The target was a nuclear transport factor 2 family protein from the PVC group of bacteria. Its binding site combined a helix bearing both nonpolar and charged side chains with neighbouring loops and strands.

Target sequence: MEFKPRHDAQNRRSQMMKEGQDKNKTESIAANPADVASIDAIITAAYDGISGPAGRKRDWDRERSFYFPGARLIPTGKAGENDEPAPQILDIEGFIARVEPFFATTGFYEMEIARRTEQFGSIAQVWSTYESRHDPSDPEPFMRGINSIQLFHDGQRWWIVNIYWQQESVSAPIPPKYLESKSN

Starting design, a helical minibinder of 91 residues: SRRRREEALQEALIALIYFMLEQGANADILFQIMMYGDREAFEELVEFFKRFGIDLDEPDAEEKLRRFLRDELGASDEQADAFVELIARFL

A model of the two together, with the target as the first chain:
């Protein structure tokens, strides 16, 4: 964060989080311990938190609780496409603002179908293959892709530190090995 | 503030969703852009704006888009700015 010493007379109060009414922001959002007790728990919870029928407001405070302060969420489009814009680097608030408008009118269910995990000490990376459906009973997903997830255990709980993802395309199908789960 | 800017974007997206539905357009392309960064969906949005005289490849595109958002969708200046900033990242 950048400070403005001279104009603290204008409003520099308590800095960092001086931003109006952000009272239940990042610092005060406690996670449910069960959601963040293990790598499996936090990944399961993260997928659950964005899933639901049309019109159901997601519990965004729960979703916020999974992400380390400053964590990045980065959609990168479809695999194998030639004309690529720069990825949008979002944080959790940017992600919520962009997707929440659509959950009012569209069911969205995203589920993991395979996972590969590497862990050393307090860090882990997960390659999580997902399918997305508008209704859980749809026989085929409307989309598949891979989340690349980096996680950190702070001694008390797991955090998501970075997640970026790319969709499968006709020209770049998900390799069979990423349809099979594997752990270290 | 950060929360105010994200709320403005959210409101602009809602207004655009309803406008696109009113025009018989596929509002799902906005979701594909926002959730996944889908470039093909973005090109469909570009074609949608051309129907209203807005060519995102032209130098005055941002000004025209802001005017469109304010005049046709009733967006505030803050809402229009937030959406234009987002679109610029795809260009």
């Amino acid at each position: 964060m950048e400070f403005k010493p001279r104009h603290d007379a204008q409003n520099r109060r308590s800095q960092m989080m001086k931003e109006g009414q952000d009272k239940n922001k990042t610092e005060s959002i406690a996670a449910n311990p069960a959601d963040v007790a293990s790598i499996d728990a936090i990944i399961t919870a993260a997928y659950d938190g964005i899933s639901g029928p049309a019109g159901r407001k997601r519990d965004w405070d729960r979703e916020r609780s999974f992400y380390f302060p400053g964590a990045r969420l980065i959609p990168t489009g479809k695999a194998g496409e030639n004309d690529e814009p720069a990825p949008q680097i979002l944080d959790i608030e940017g992600f919520i603002a962009r997707v929440e408008p659509f959950f009012a009118t569209t069911g969205f269910y995203e589920m993991e179908i395979a996972r590969r995990t590497e862990q050393f000490g307090s860090i882990a990376q997960v390659w999580s293959t997902y399918e997305s459906r508008h209704d859980p009973s749809d026989p085929e997903p409307f989309m598949r892709g891979i989340n690349s997830i980096q996680l950190f255990h702070d001694g008390q709980r797991w955090w998501i530190v970075n997640i970026y993802w790319q969709q499968e395309s006709v020209s770049a199908p998900i390799p069979p090995k990423y349809l099979e789960s594997k752990s270290n | 503030s950060r929360r105010r800017r994200e709320e403005a974007l959210q409101e602009a997206l809602i207004a655009l969703i309803y406008f696109m539905l009113e025009q018989g357009a596929n509002a799902d392309i906005l979701f594909q852009i926002m959730m996944y960064g889908d470039r093909e969906a973005f090109e469909e949005l570009v074609e949608f704006f051309k129907r209203f005289g807005i060519d995102l490849d032209e130098p005055d595109a941002e000004e025209k888009l802001r005017r469109f958002l304010r005049d046709e969708l009733g967006a505030s200046d803050e809402q229009a700015d937030a959406f234009v900033e987002l679109i610029a990242r795809f260009l």

All structures and outcomes here were predicted by a model, and none was tested experimentally.

At the start, binder helix 1 lay along target A97, R98 and P101, while helix 2 reached aromatic target residues such as F102 and W165. Each trial mutated the current lead, meaning the best design up to that point.

## Trial 1: Y18R and L21Q

Y18R and L21Q in the binder, compared with the starting design, produced tighter predicted binding. Neither helix 1 position had previously held a stable contact. Now, in a shifted pose, R18 rested against target T105, and Q21 hydrogen bonded to target T106 and the backbone of T105. An amide offers hydrogen bonds that leucine cannot, which probably suited this polar patch, although the two contributions were not separated. Both mutations were carried forward.

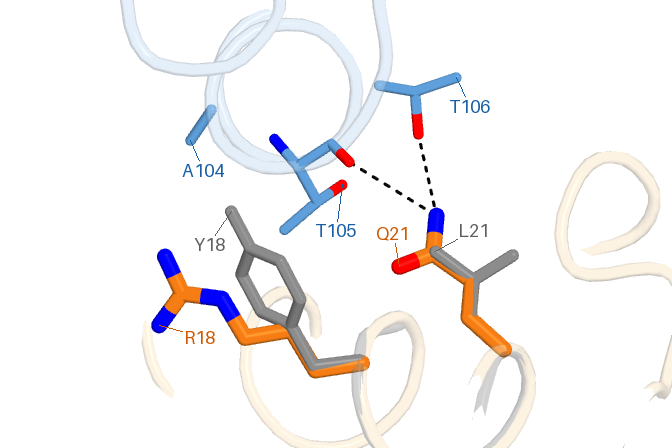
Y18R and L21Q near target A104, T105 and T106, with the old binder laid onto the new pose (old side chains gray, new ones orange, target residues blue). The close-ups each come from a single predicted structure, whose polar contacts are dashed; some don't hold up in repeat predictions, and the text doesn't count them.

## Trial 2: Q21E and Y36L

Given Q21E and Y36L, the model expected greatly diminished binding. Glutamate, which lacks glutamine's hydrogen bond donor, lost the bonds to target T105 and T106. On binder helix 2, Y36 had touched target P75, G77, W165 and Q167, hydrogen bonding to the last two. Leucine reached only M143 and Q167, and the pose moved. Losing polar contacts on both helices was the likely cost, and the lead stood.

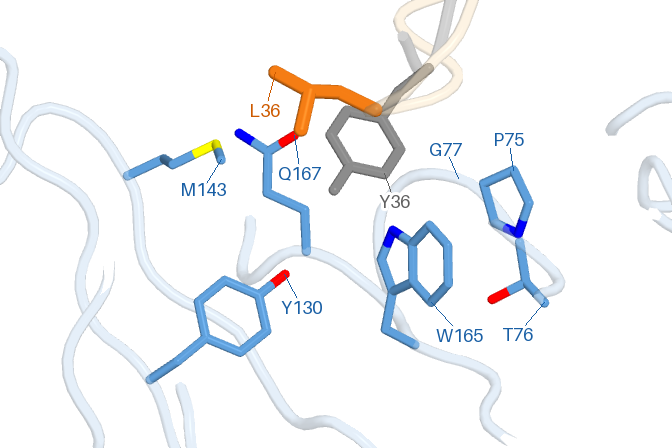
Y36L among target P75, G77, M143, W165 and Q167.

## Trial 3: F31L and M35Q

The binder was changed by F31L and M35Q. What followed was a severe impairment of predicted binding, and both were dropped. On helix 2, F31 had lain against target F102 and M143, and M35 against P75, F95 and W165. The model could not place the variant reliably, so its contacts were unknown. Removing a ring and introducing an amide plausibly spoiled the match to this nonpolar surface.

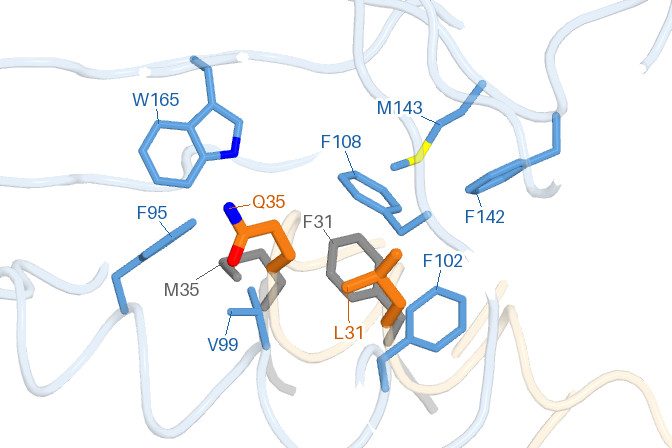
F31L and M35Q with target F95, F102, M143 and W165.

## Trial 4: R18K and M35F

Compared with the current lead, R18K and M35F produced much looser predicted binding and were discarded. Lysine did not keep arginine's contact with target T105. Binder F35 still touched target F95, lost P75, reached V99 and F108, and made a backbone hydrogen bond to W165. The rigid ring may have fitted less well than flexible methionine, or the loss at T105 may have dominated.

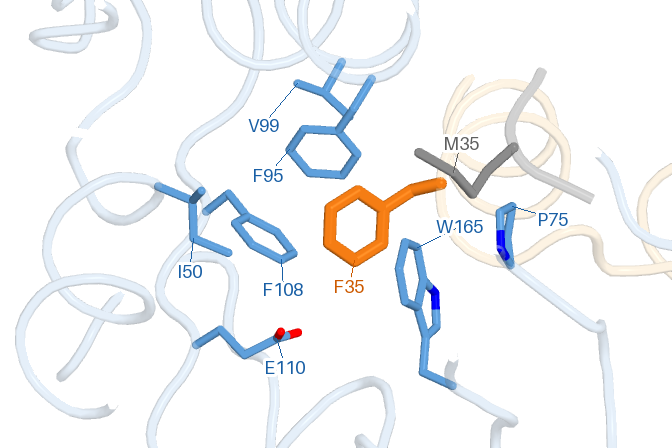
M35F among target P75, F95, V99, F108 and W165.

## Trial 5: F31L and G37R

With F31L and G37R, the model expected sharply diminished binding. Binder L31 kept target F102 and exchanged M143 for V99 and F108. Loop residue G37 had only grazed target E84, whereas arginine lay across P75, T76, G77 and P87 and hydrogen bonded to the P85 backbone. The binder shifted, however, and its I14 left target A104 and T105. The new loop contacts may have come at the expense of helix 1. Neither mutation was kept.

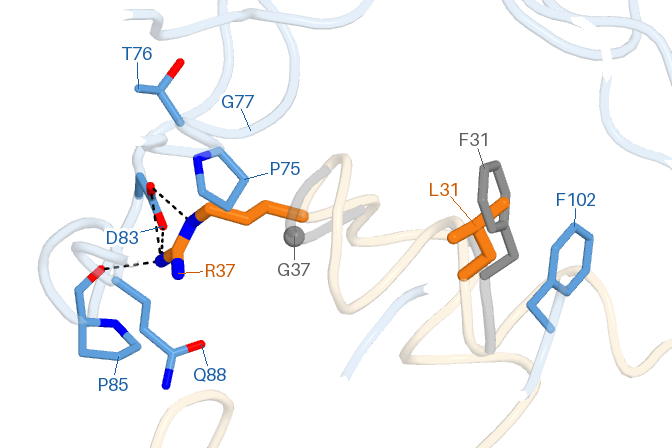
G37R and F31L near target P75, G77, P85 and F102, with the old binder laid onto the new pose.

## Trial 6: D28L and F31M

Binder helix 2 received D28L and F31M, and predicted binding was impaired. D28 had touched target F102 and hydrogen bonded to H134. Leucine, unable to make that bond, simply rested against T106 and H134. Binder M31 retained target F102 but traded M143 for F108. The missing bond, the missing ring or an accompanying shift in pose could each have contributed. The lead was unchanged.

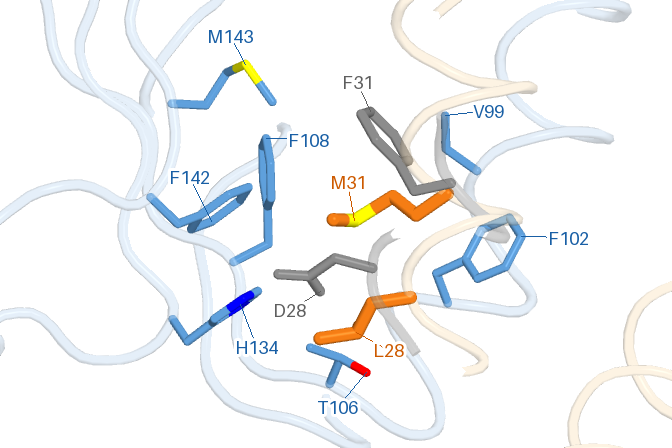
D28L and F31M beside target F102, T106, F108 and H134.

## Trial 7: Q32D and M34W

Q32D and M34W in binder helix 2 produced tighter predicted binding than the current lead. Position 32 gave up its hydrogen bond to target Q167. Binder M34 had made only a backbone hydrogen bond to target R98, but tryptophan spread over A97, R98 and P101 and made a backbone bond to Q88. Binder E6 also gained a salt bridge to target R98. The broad indole ring probably covered the target helix better, though it was not tested alone. Both mutations entered the lead.

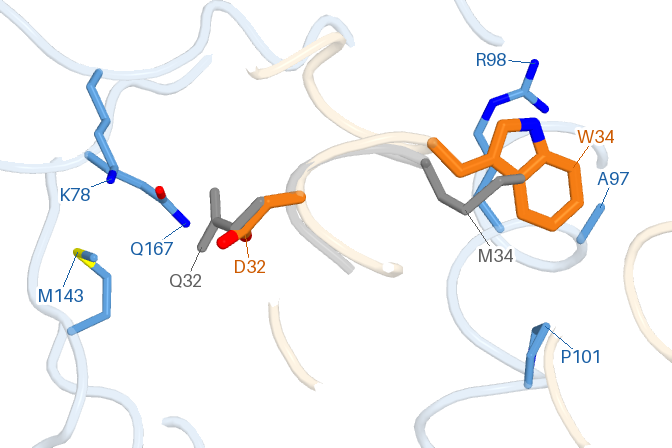
M34W and Q32D with target A97, R98, P101 and Q167.

## Trial 8: Q10E and F31L

Given Q10E and F31L, the model expected diminished binding, and the lead stood. On binder helix 1, E10 still touched target A97 and P101 but lost the hydrogen bond to the A97 backbone, presumably because a carboxylate cannot donate to a carbonyl. The smaller L31 kept target F102 but lost V99. The pose also moved, and binder W34 slipped off target A97 and P101.

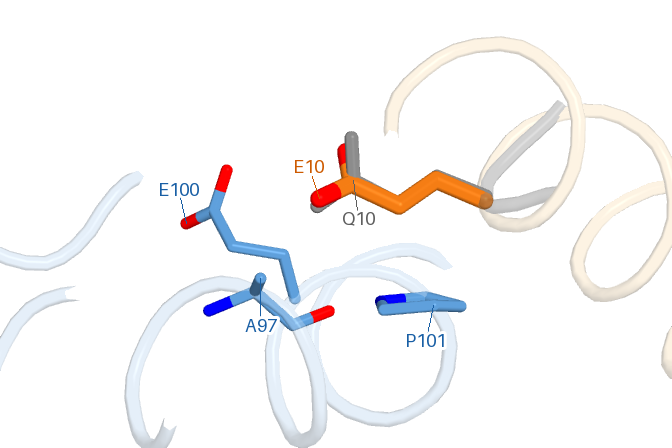
Q10E beside target A97, E100 and P101.

## Trial 9: I17Q and Q21Y

Binder helix 1 was changed by I17Q and Q21Y, and a decline in predicted binding followed. I17 had spanned target P101, F102 and T105, while glutamine reached only P101, adding a hydrogen bond to its backbone. Binder Y21 lost both bonds to the target threonines. The new polar contact apparently did not repay these losses, and the pair was set aside.

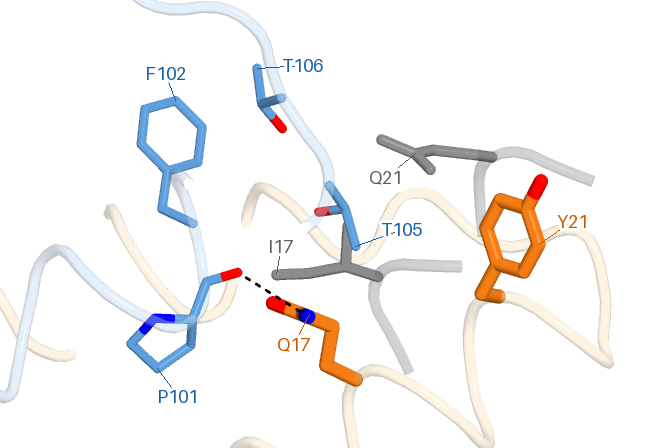
I17Q and Q21Y near target P101, F102, T105 and T106.

## Trial 10: Q21L and W34M

Against the current lead, Q21L and W34M produced looser predicted binding. Both restored starting residues. Leucine merely brushed target T105 and T106, and methionine made only a backbone hydrogen bond to target R98. This supported the inferred value of the amide and the indole without showing which mattered more. The lead retained Q21 and W34.

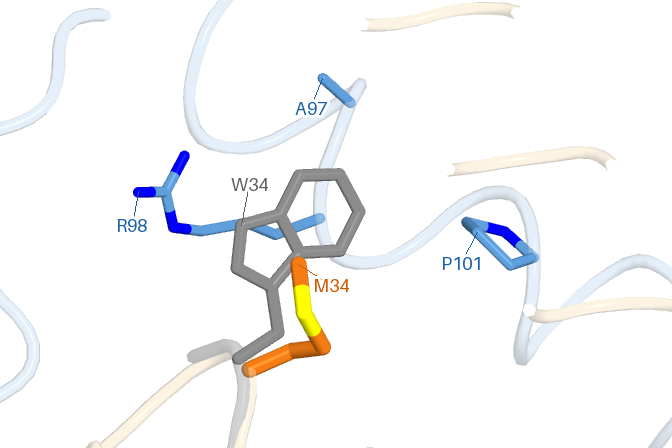
W34M beside target A97, R98 and P101.

## Trial 11: A27G and E40L

Given A27G and E40L, the model expected improved binding. On binder helix 2, A27 had scarcely reached target F102, and on helix 3, E40 had sat near the likewise negative target E81. Neither replacement made a lasting contact, and binder D38 lost a salt bridge to target K78. Relief of charge repulsion was a plausible reason, but the contacts did not fully explain the gain. Both mutations were carried forward.

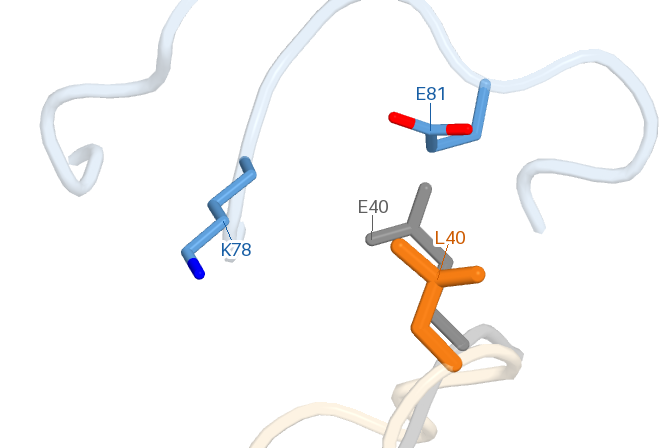
E40L with target K78 and E81.

## Trial 12: G37L and R39N

The binder was altered by G37L and R39N. What followed was a large loss of predicted binding, so neither was kept. Neither loop residue G37 nor helix 3 residue R39 had consistently touched the target, and the variant could not be docked with confidence, so contacts offered no explanation. Glycine may have allowed a turn after helix 2 that larger residues disfavored, which would also fit trial 5.

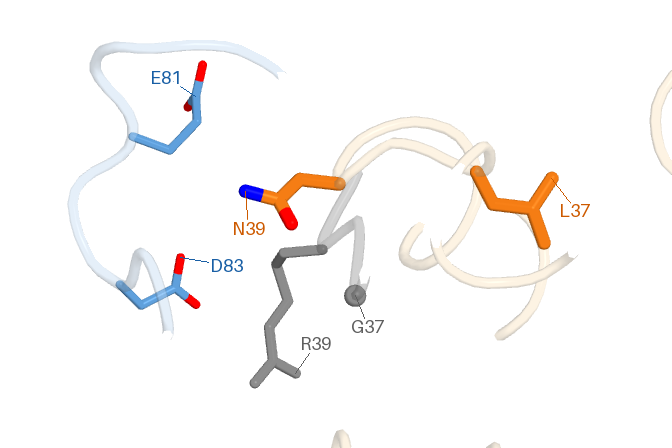
G37L and R39N near target E81 and D83, with the variant laid onto the earlier design's pose.

## Trial 13: I17Y and W34R

I17Y and W34R, compared with the current lead, produced far looser predicted binding. Binder Y17 kept target T105, left P101 and hydrogen bonded to T106, while binder Q21 lost its bonds to both threonines. Arginine at position 34 gave up target Q88, A97 and P101 and placed a positive charge against R98. Repulsion probably compounded the lost packing, and the variant was dropped.

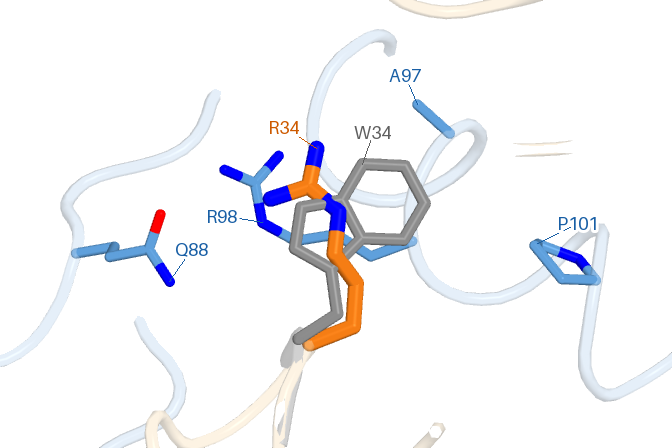
W34R among target Q88, A97, R98 and P101.

## Trial 14: L13I and I14F

With L13I and I14F, the model expected weaker binding, and the lead stood. Both helix 1 positions kept their target partners, P101 for residue 13 and both P101 and A104 for residue 14. Farther away, binder Q21 lost its hydrogen bonds, and binder D28 switched its bond from target H134 to T106. The altered side chain shapes may have disturbed these bonds indirectly.

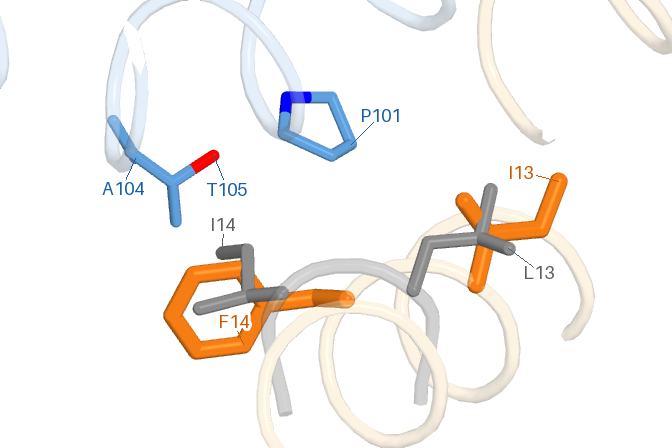
L13I and I14F beside target P101, A104 and T105.

## Trial 15: Q21T and Y36L

The binder received Q21T and Y36L, and a steep fall in predicted binding followed. Threonine, though polar, was probably too short to reach target T105 and T106 as glutamine had. In a shifted pose, binder L36 touched only target G77, losing P75, Q167 and the packing and hydrogen bond at W165. As in trial 2, the two positions changed together, so their costs could not be separated. Neither mutation was retained.

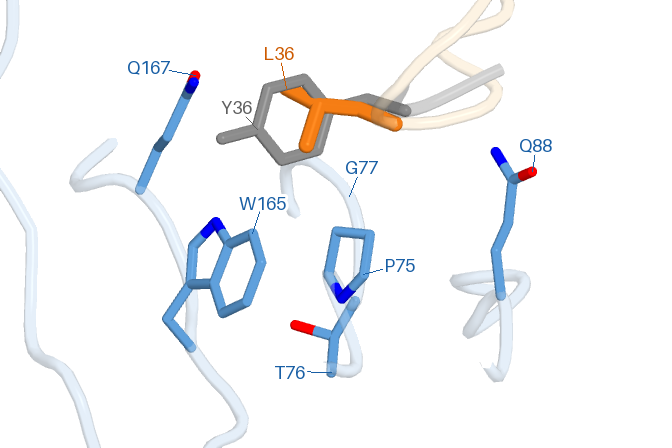
Y36L with target P75, G77, W165 and Q167.

## Trial 16: E6F and L13A

Relative to the current lead, E6F and L13A in helix 1 produced much looser predicted binding and were discarded. Binder E6 had touched target A97 and formed a salt bridge with R98, but phenylalanine found no stable partner. Alanine still met target P101, as leucine had, though it had less surface to offer. The pose moved, suggesting that the charge pair, the leucine or both had helped seat this helix.

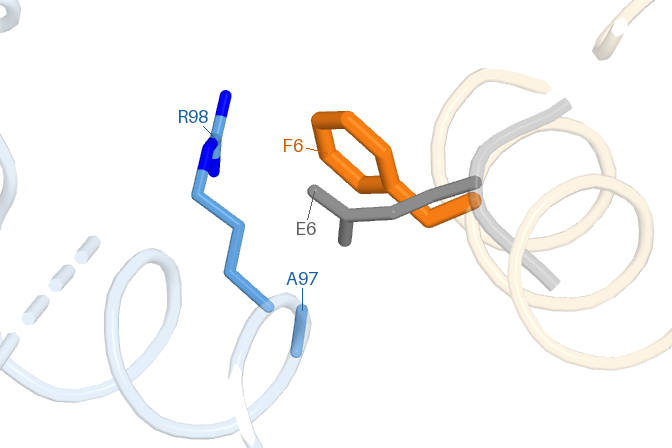
E6F near target A97 and R98.

## Trial 17: I17T and W34Q

Given I17T and W34Q, the model expected greatly diminished binding. Binder T17 kept target T105 but lost P101. Binder Q34 touched target R98 and made a backbone hydrogen bond to it, but no longer reached Q88, A97 or P101. Both smaller, polar replacements thus withdrew packing from the same proline, a likely cause of the decline. The lead was unchanged.

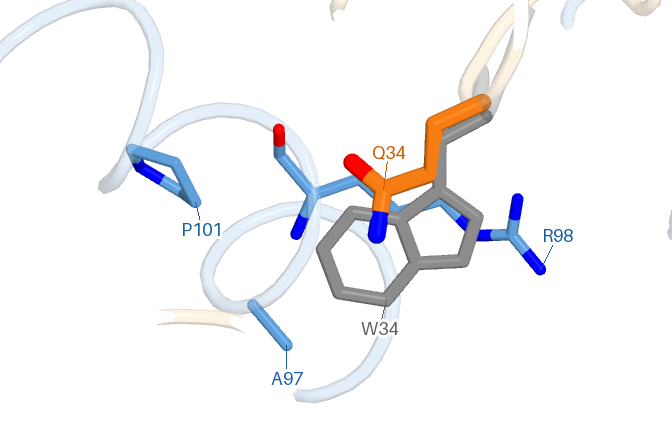
W34Q beside target A97, R98 and P101.

## The final design and what the predictions favored

The best design overall came from trial 11. It carried Y18R, L21Q, A27G, Q32D, M34W and E40L, had a confidently modelled interface, and was predicted to bind far better than the start.

Final sequence: SRRRREEALQEALIALIRFMQEQGANGDILFDIWMYGDRLAFEELVEFFKRFGIDLDEPDAEEKLRRFLRDELGASDEQADAFVELIARFL

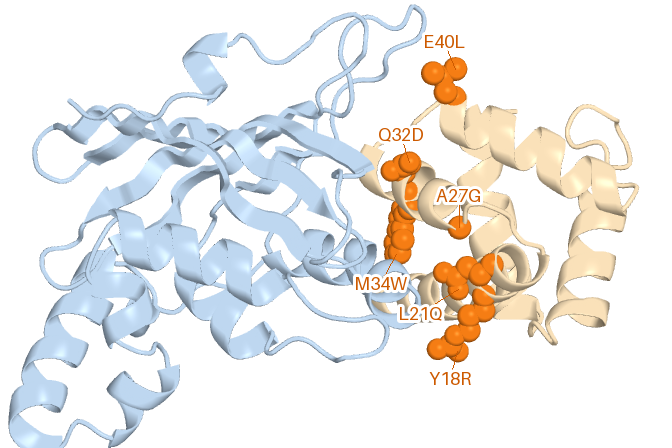
The whole final complex, with the target pale blue, the binder pale orange and side chains that differ from the start shown as orange spheres.

Because mutations came in pairs, preferences at single positions remained inferences. On binder helix 1, the predictions favored aliphatic L13, I14 and I17 around target P101, flanked by polar anchors. At one end, acidic E6 paired with target R98, and the Q10 amide bonded to the target A97 backbone. At the other, the long R18 lay on target T105, and the Q21 amide bonded to T105 and T106.

On binder helix 2, they favored a hydrogen bonding D28 at target H134, aromatic F31 against V99 and F102, and broad W34 across A97, R98 and P101. Flexible, nonpolar M35 suited target P75 and F95, while binder Y36 supplied both a ring and a hydrogen bond at target W165. Beyond that helix, the favored design kept glycine at position 37 and had no negative charge at position 40.

The predictions argued against placing like charges near target R98 or E81, replacing the amides at binder positions 10 and 21, and giving up the aromatic rings at 31, 34 and 36. Added bulk at 14, 17, 35 or 37 also accompanied weaker predicted binding, even when it created new contacts.